# Substitutions in a minibinder against a Cyanophyceae plasmid stabilization protein

A phenylalanine sits in a loop of the target, a plasmid stabilization protein from Cyanophyceae, offering an aromatic ring amid lysines, arginines and glutamines. A helical minibinder of 94 residues is modelled against this site.

Target sequence: MNRYIIAPSANQDLNKIADYFLVVNIEAGEKLFRKFYKKCQQLVQFPKLGRSYSHIKPSLRGLPLDGYIIFYRVINETVEILRIVNGRQDLDALFSEIK

Starting binder: SLEAQARYMQELKDALETAQQIIAMLRGQLAEKGTVDEDLLELLGEVVDDIAEYLEESKGFAEQFKEMREELAAAYEEIVAAYEEGRRAAERNR

In silico complex, binder last:
């Protein structure tokens, strides 16, 4: 059975995003989080939905979510959500230490 | 570069496979219950748009995949039309 899990690093990203929207716009934050969990469910059904970022890290994929990118990989029929980052960040630097 | 074009080719193939899977599910929903999951239909629209973007990024392959993208877009529009007709028919029959 296919499922998804949220890695500790992605949980940290989600907490920071939640803190930001609690200050700026609670309604927008709630909508973003609903979209996020919907996208996670869609990734379980369609693991190749996100585009490949294999140039940065093997097996890495990314799916847009408003101004963010959901970074994930598929391992043993499980979608692992690795990071949720602002699309303007330096992606090479973000993933260089995890190699 | 050839490596960049090979990467975009793989991304395009992945997106086309995903679109075909979604179309099959939507057509099954139409056949089973005369309507579709609106979120799944919206997702197909997003994937069709992504394919158009991949074709622009991979200029060397645009022509050979243009027909495939047009076929996917036509399938999307066909399913939207069937969904809208089913919704209107359900409202008339209430």
């Amino acid at each position: 059975m296919n499922r998804y899990i949220i890695a500790p690093s992605a949980n940290q990203d989600l907490n920071k995003i939640a803190d930001y929207f609690l200050v700026v716009n609670i309604e927008a934050g709630e909508k973003l989080f609903r979209k996020f969990y919907k996208k996670c469910q869609q990734l379980v059904q369609f693991p190749k939905l996100g585009r490949s970022y294999s140039h940065i890290k093997p097996s890495l994929r990314g799916l847009p979510l408003d101004g963010y990118i959901i970074f994930y990989r598929v391992i043993n029929e499980t979608v692992e959500i690795l990071r949720i980052v602002n699309g303007r960040q330096d992606l090479d630097a973000l993933f260089s230490e995890i190699k | 570069s050839l490596e960049a074009q090979a990467r975009y080719m793989q991304e395009l193939k992945d997106a086309l496979e995903t679109a075909q899977q979604i179309i099959a599910m939507l057509r099954g929903q139409l056949a089973e219950k005369g309507t579709v999951d609106e979120d799944l239909l919206e997702l197909l629209g997003e994937v069709v748009d992504d394919i158009a973007e991949y074709l622009e990024e991979s200029k060397g392959f645009a022509e050979q995949f243009k027909e495939m993208r047009e076929e996917l877009a036509a399938a999307y529009e066909e399913i939207v039309a069937a969904y809208e007709e089913g919704r209107r028919a359900a409202e008339r029959n209430r």

All structures and binding outcomes here come from computation, and none has been measured.

The phenylalanine is target F46, initially surrounded by binder T18, Q21, I22 and M25 from helix 1 and L40 and L43 from helix 2. Acidic binder residues pair with target K38, K39, K48, R51 and R61. Each mutant is made from the best design so far, called the template, and compared with it.

## R7Q + D14E

The helix 1 pair R7Q + D14E is predicted to be neutral. Binder R7 only grazes target H55, and glutamine has no lasting contact. Binder D14 forms salt bridges with target K48 and R61, whereas the longer glutamate keeps the R61 bridge and simply rests against K48. These losses appear to matter little, and the template stays.

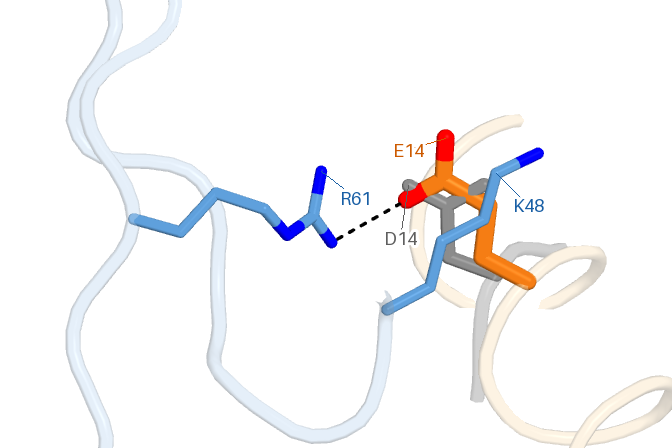
D14E beside target K48 and R61, with the old side chain gray, the new one orange and target residues blue. In every panel, a dashed line is a polar contact in that particular model; a bond that most other predictions lack is treated as absent in the text.

## I22F

I22F, in helix 1, is predicted to weaken binding greatly. The isoleucine lies against target F46, while the mutant cannot be placed reliably on the target. A rigid ring may be too bulky for this space, though that is an inference without a dependable structure.

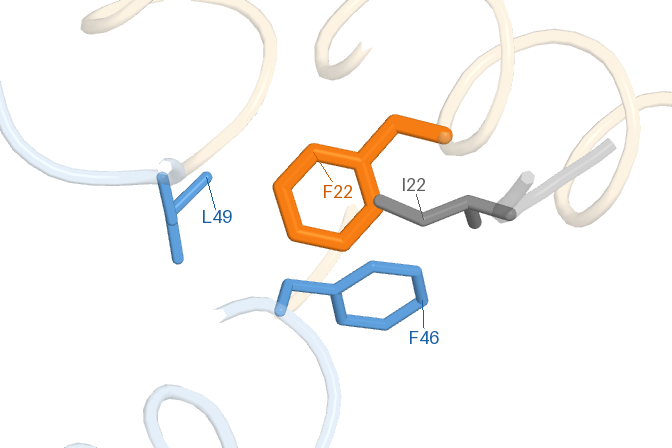
I22F with target F46 and L49.

## E57Y

For E57Y, in helix 2, the calculation shows essentially no change. The glutamate's salt bridge with target R51 disappears, and tyrosine finds no stable partner. Charge pairs near solvent often contribute little because water competes for both groups, which may apply here. The template keeps E57.

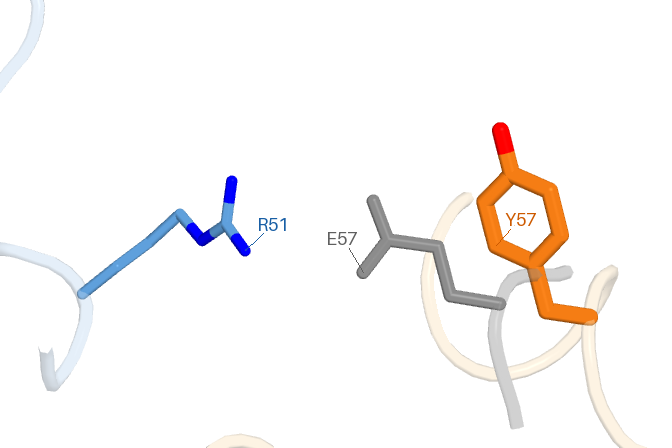
E57Y with target R51.

## Q21Y + L43V

The predicted effect of Q21Y + L43V is negative. In the template, binder Q21 touches target F46, and binder L43 nestles against target Q42, F46 and L49. The mutant's binding geometry is uncertain. Enlarging one side chain and shortening the other could each disturb the fit around F46, so neither can be blamed alone.

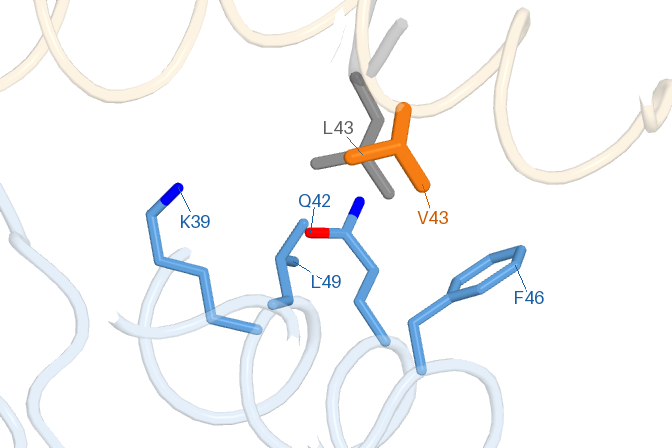
L43V with target K39, Q42, F46 and L49.

## L43Y

L43Y is disfavored by the calculation. Leucine supplies compact hydrocarbon packing against target Q42, F46 and L49, and with tyrosine no trustworthy arrangement emerges. Its longer, flat side chain and polar hydroxyl probably suit this patch less well.

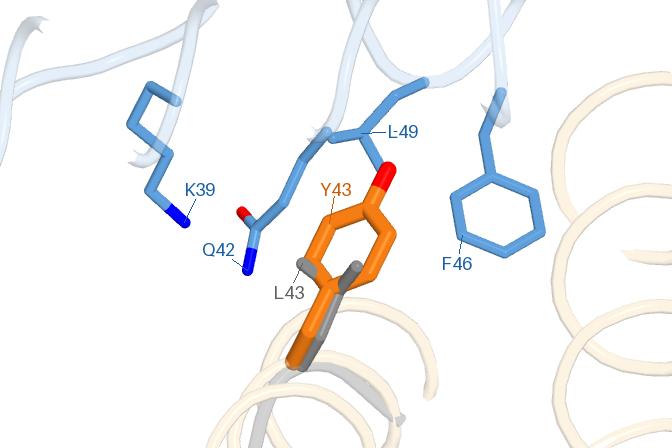
L43Y, laid onto the earlier design's pose, with target K39, Q42, F46 and L49.

## D14E

On its own, D14E leaves predicted binding about the same. Again, glutamate retains the salt bridge with target R61 and the packing against K48, but gives up the K48 charge pair. Either acid seems adequate, and the starting design remains the template.

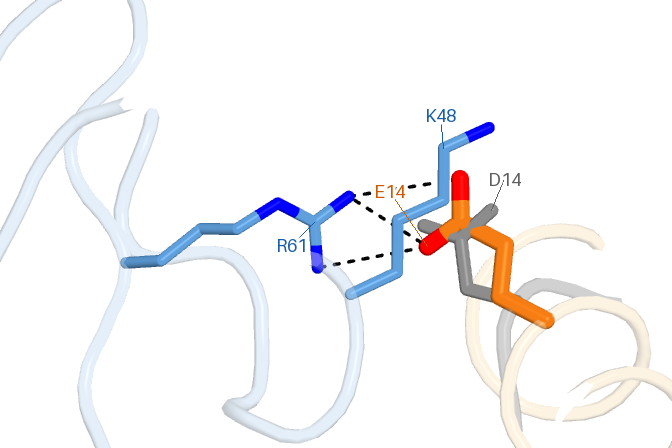
D14E with target K48 and R61.

## E11S + D50M

E11S + D50M brings a large predicted gain. In helix 1, binder E11 only skims target R51 and S52, whereas serine settles against R51 and hydrogen bonds to the S52 backbone. In helix 2, binder D50 has no persistent contact, while methionine lightly brushes target L49 and L63. Binder D14 loses its salt bridge with target K48.

A small hydroxyl side chain may let the helix fit closely against the target loop, and methionine may be a better neighbor for leucines than a carboxylate is. Their contributions cannot be separated here, and both enter the new template.

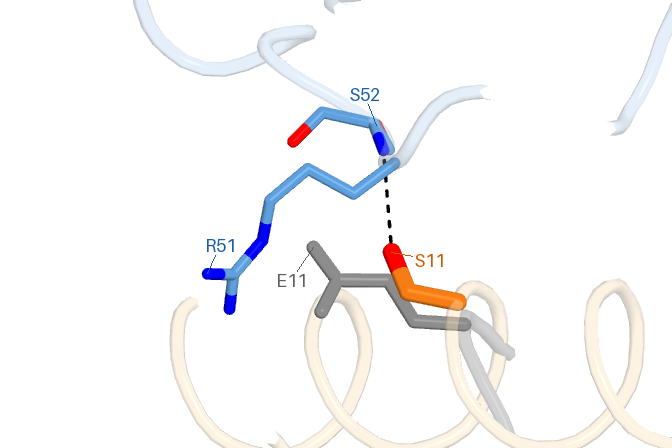
E11S with target R51 and S52.

## L43H

L43H is predicted to be strongly deleterious. Leucine's packing against target Q42, F46 and L49 gives way to a complex that cannot be modelled with confidence. A polar, planar imidazole is plausibly a poor replacement on this largely hydrophobic surface.

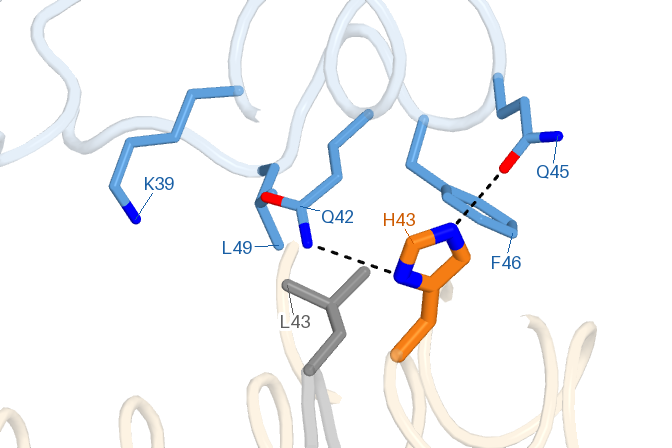
L43H with target K39, Q42, Q45, F46 and L49.

## L43I

L43I is predicted to weaken binding. Isoleucine still meets target Q42 and F46 but no longer reaches L49, and a new salt bridge from binder E42 to target K38 does not compensate. Since leucine and isoleucine differ in branching and not in size, shape appears to matter as well as hydrophobicity. L43 stays.

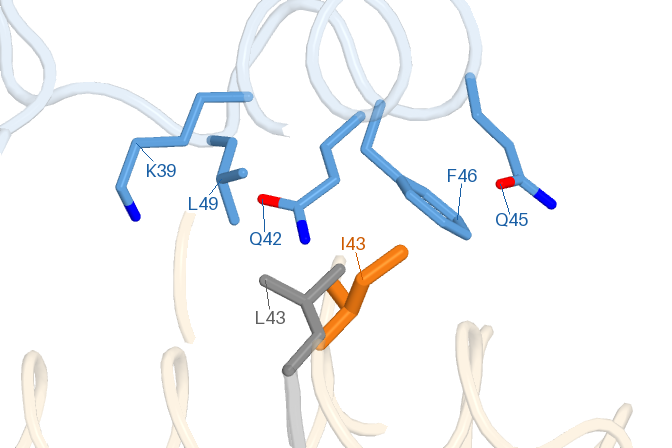
L43I with target K39, Q42, Q45, F46 and L49.

## S11H + D14E

Together, S11H + D14E give a predicted loss. Histidine remains against target R51 but lacks serine's hydrogen bond to the S52 backbone, and the template's hydrogen bond from binder R7 to target H55 also goes. E14 makes the same contacts as D14. Because D14E alone is neutral in the earlier template, histidine is the likelier cause.

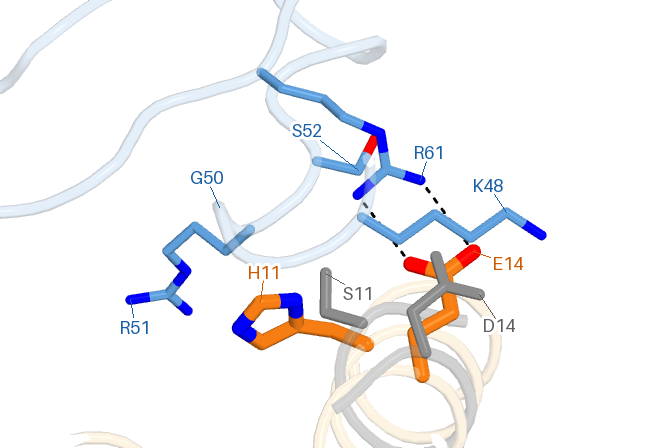
S11H + D14E with target K48, G50, R51, S52 and R61.

## Y8D

Y8D, in helix 1, is predicted to strengthen binding. Tyrosine and aspartate both make only glancing contact with target R51, so the contacts do not explain the difference. An added negative charge near a basic surface could help at a distance. D8 is carried forward.

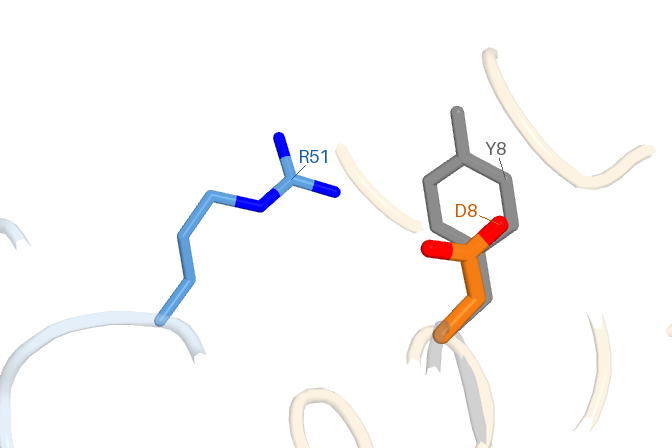
Y8D with target R51.

## S58A

The calculation disfavors S58A, in helix 2. Neither side chain engages the target steadily, although binder R7 loses its packing against target S52. The effect may be indirect, through a shift in the binder's helices, but its cause is unclear. S58 is retained.

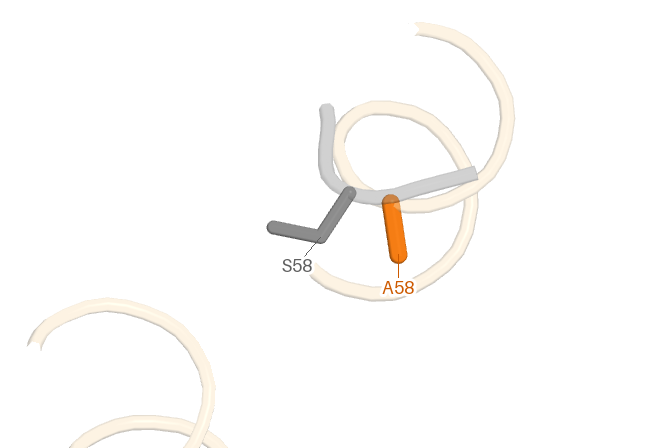
S58A, with no target residue close enough to be drawn.

## G86I

G86I is predicted to be beneficial. This helix 3 position has no sustained target contact before or after, so the interface offers no explanation. Glycine is a poor helix former, and replacing it might steady the binder's fold. I86 joins the template.

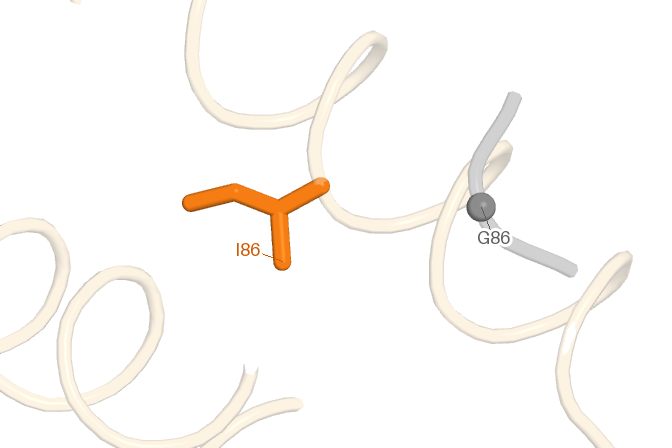
G86I, with the old binder laid onto the new pose and no target residue near enough to draw.

## S11L

A large predicted loss follows from S11L. Leucine keeps contact with target R51, but its side chain cannot hydrogen bond to the S52 backbone, and binder R7 stops packing against S52. As with histidine, a larger residue seems to cost both the local bond and a neighbor's contact.

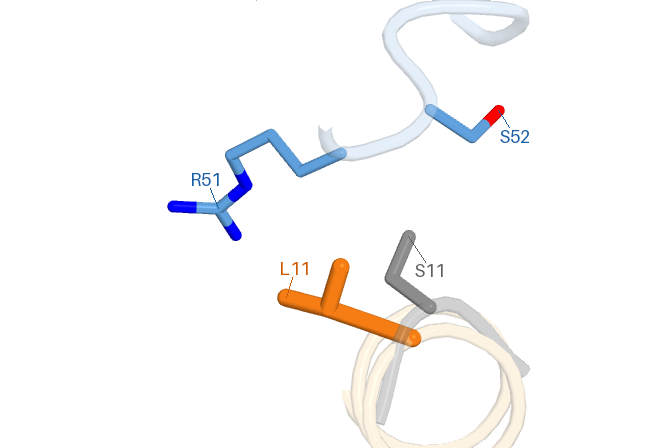
S11L with target R51 and S52.

## S11G + Y54F

For S11G + Y54F, the predicted effect is negative. Glycine loses serine's packing and hydrogen bond, only skirting target S52 and R61, while binder F54 lies against target R51 as tyrosine does. Contacts along helix 1 rearrange: binder R7 leaves target S52 and H55, binder A4 meets target S54 and H55, and binder D8 hydrogen bonds to target S52. This suggests that smallness alone is insufficient at position 11, although Y54F may share responsibility.

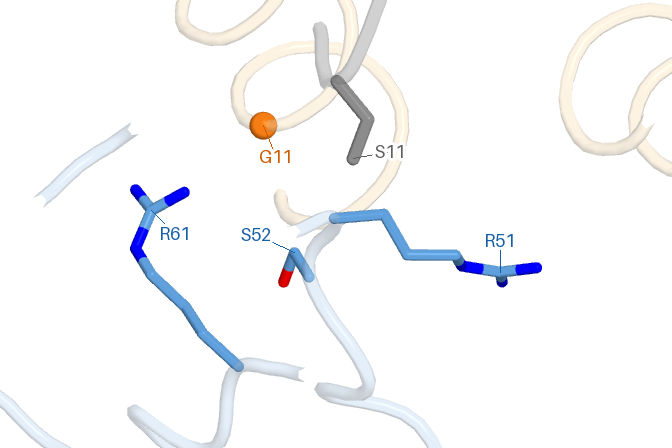
S11G with target R51, S52 and R61.

## R7T + L43H

R7T + L43H is strongly disfavored by the calculation. Threonine keeps contact with target S52 but loses arginine's packing and hydrogen bond with H55. Histidine here sits against target Q42, F46 and L49 and hydrogen bonds to Q42. Binder E42 gains a salt bridge with target K38 and binder M50 packs against target L49, while binder Q21 leaves target F46. L43H alone gives a large predicted loss in an earlier template, so the cost of R7T remains unknown.

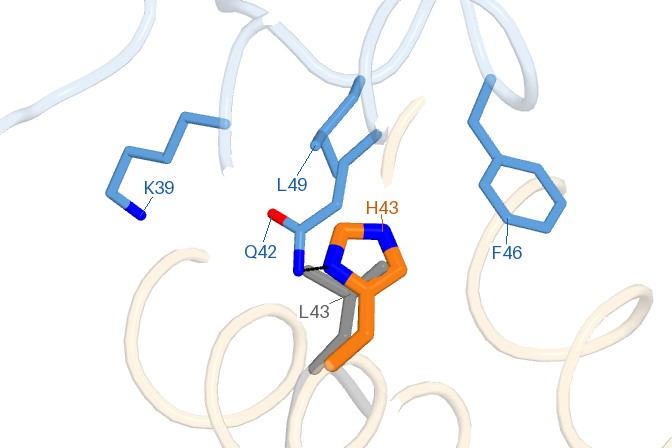
L43H with target K39, Q42, F46 and L49.

## M25W

M25W, in helix 1, is predicted to be neutral. Methionine rests on target F46, whereas tryptophan only brushes target Q45. This part of the packing around F46 appears dispensable, but with no predicted gain the template keeps M25.

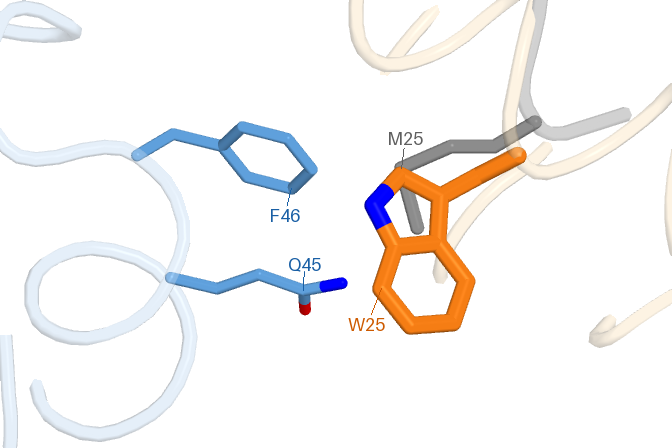
M25W with target Q45 and F46.

## I22L

With I22L, predicted binding hardly moves, and the template is unchanged. Leucine contacts target F46 just as isoleucine does. Set beside I22F, this suggests that position 22 accepts different branching more readily than aromatic bulk.

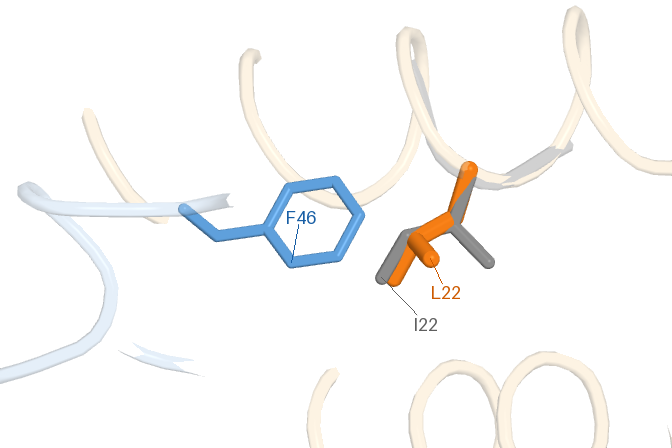
I22L with target F46.

## L43W

L43W is predicted to weaken binding sharply. Tryptophan keeps leucine's contacts with target Q42, F46 and L49 and also reaches L63, while binder T18 and M50 gain packing against target L49. These added contacts do not account for the loss. Accommodating the large ring may strain the interface, consistent with a site that fits leucine's shape.

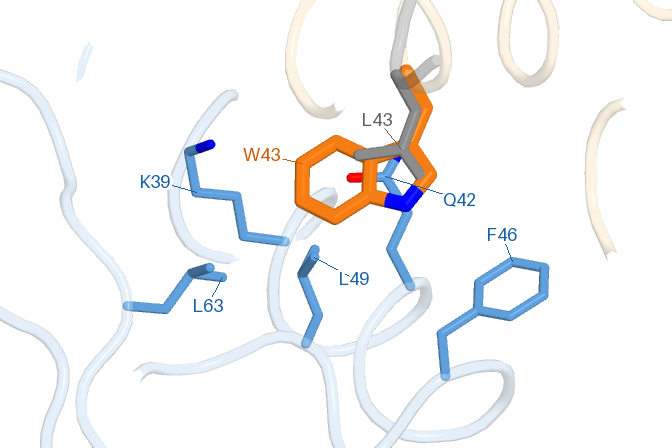
L43W with target K39, Q42, F46, L49 and L63.

## The final template and what the target wants

The best design of the series carries Y8D + E11S + D50M + G86I, a large predicted gain over the start, and its interface is modelled with confidence.

Final binder: SLEAQARDMQSLKDALETAQQIIAMLRGQLAEKGTVDEDLLELLGEVVDMIAEYLEESKGFAEQFKEMREELAAAYEEIVAAYEEIRRAAERNR

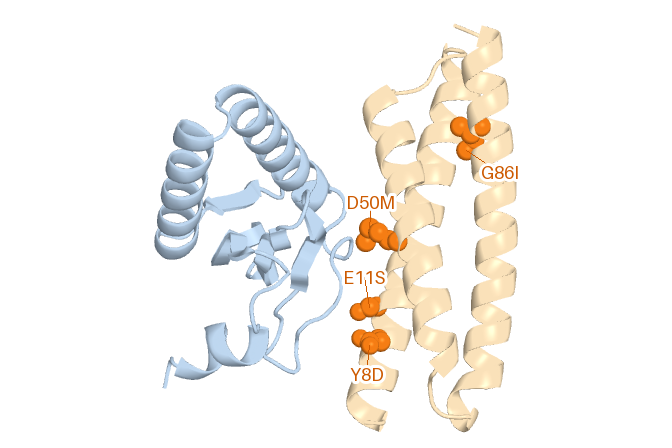
The whole final complex, with the target pale blue, the binder pale orange and side chains that differ from the start as orange spheres.

The predictions favor a largely hydrophobic cradle for target F46, formed by binder T18, Q21, I22, M25, L40 and L43. They prefer leucine at 43 over every replacement tried, accept isoleucine or leucine at 22, and tolerate tryptophan at 25. Along the target loop from R51 to H55, they favor serine at binder position 11, bonding to the S52 backbone, while binder R7 reaches H55 and binder Y54 rests on R51.

Binder D14, D39, E46 and E57 pair with target R61, K38, K39 and R51, respectively, though either acid serves at 14 and the E57 bridge appears optional. Outside the close contacts, the calculation favors aspartate at 8, serine at 58 and isoleucine at 86, with methionine at 50 supported only alongside S11. The substitutions to avoid, by these predictions, are rings or altered branching at 43, phenylalanine at 22, and side chains at 11 that give up the hydrogen bond to the target backbone.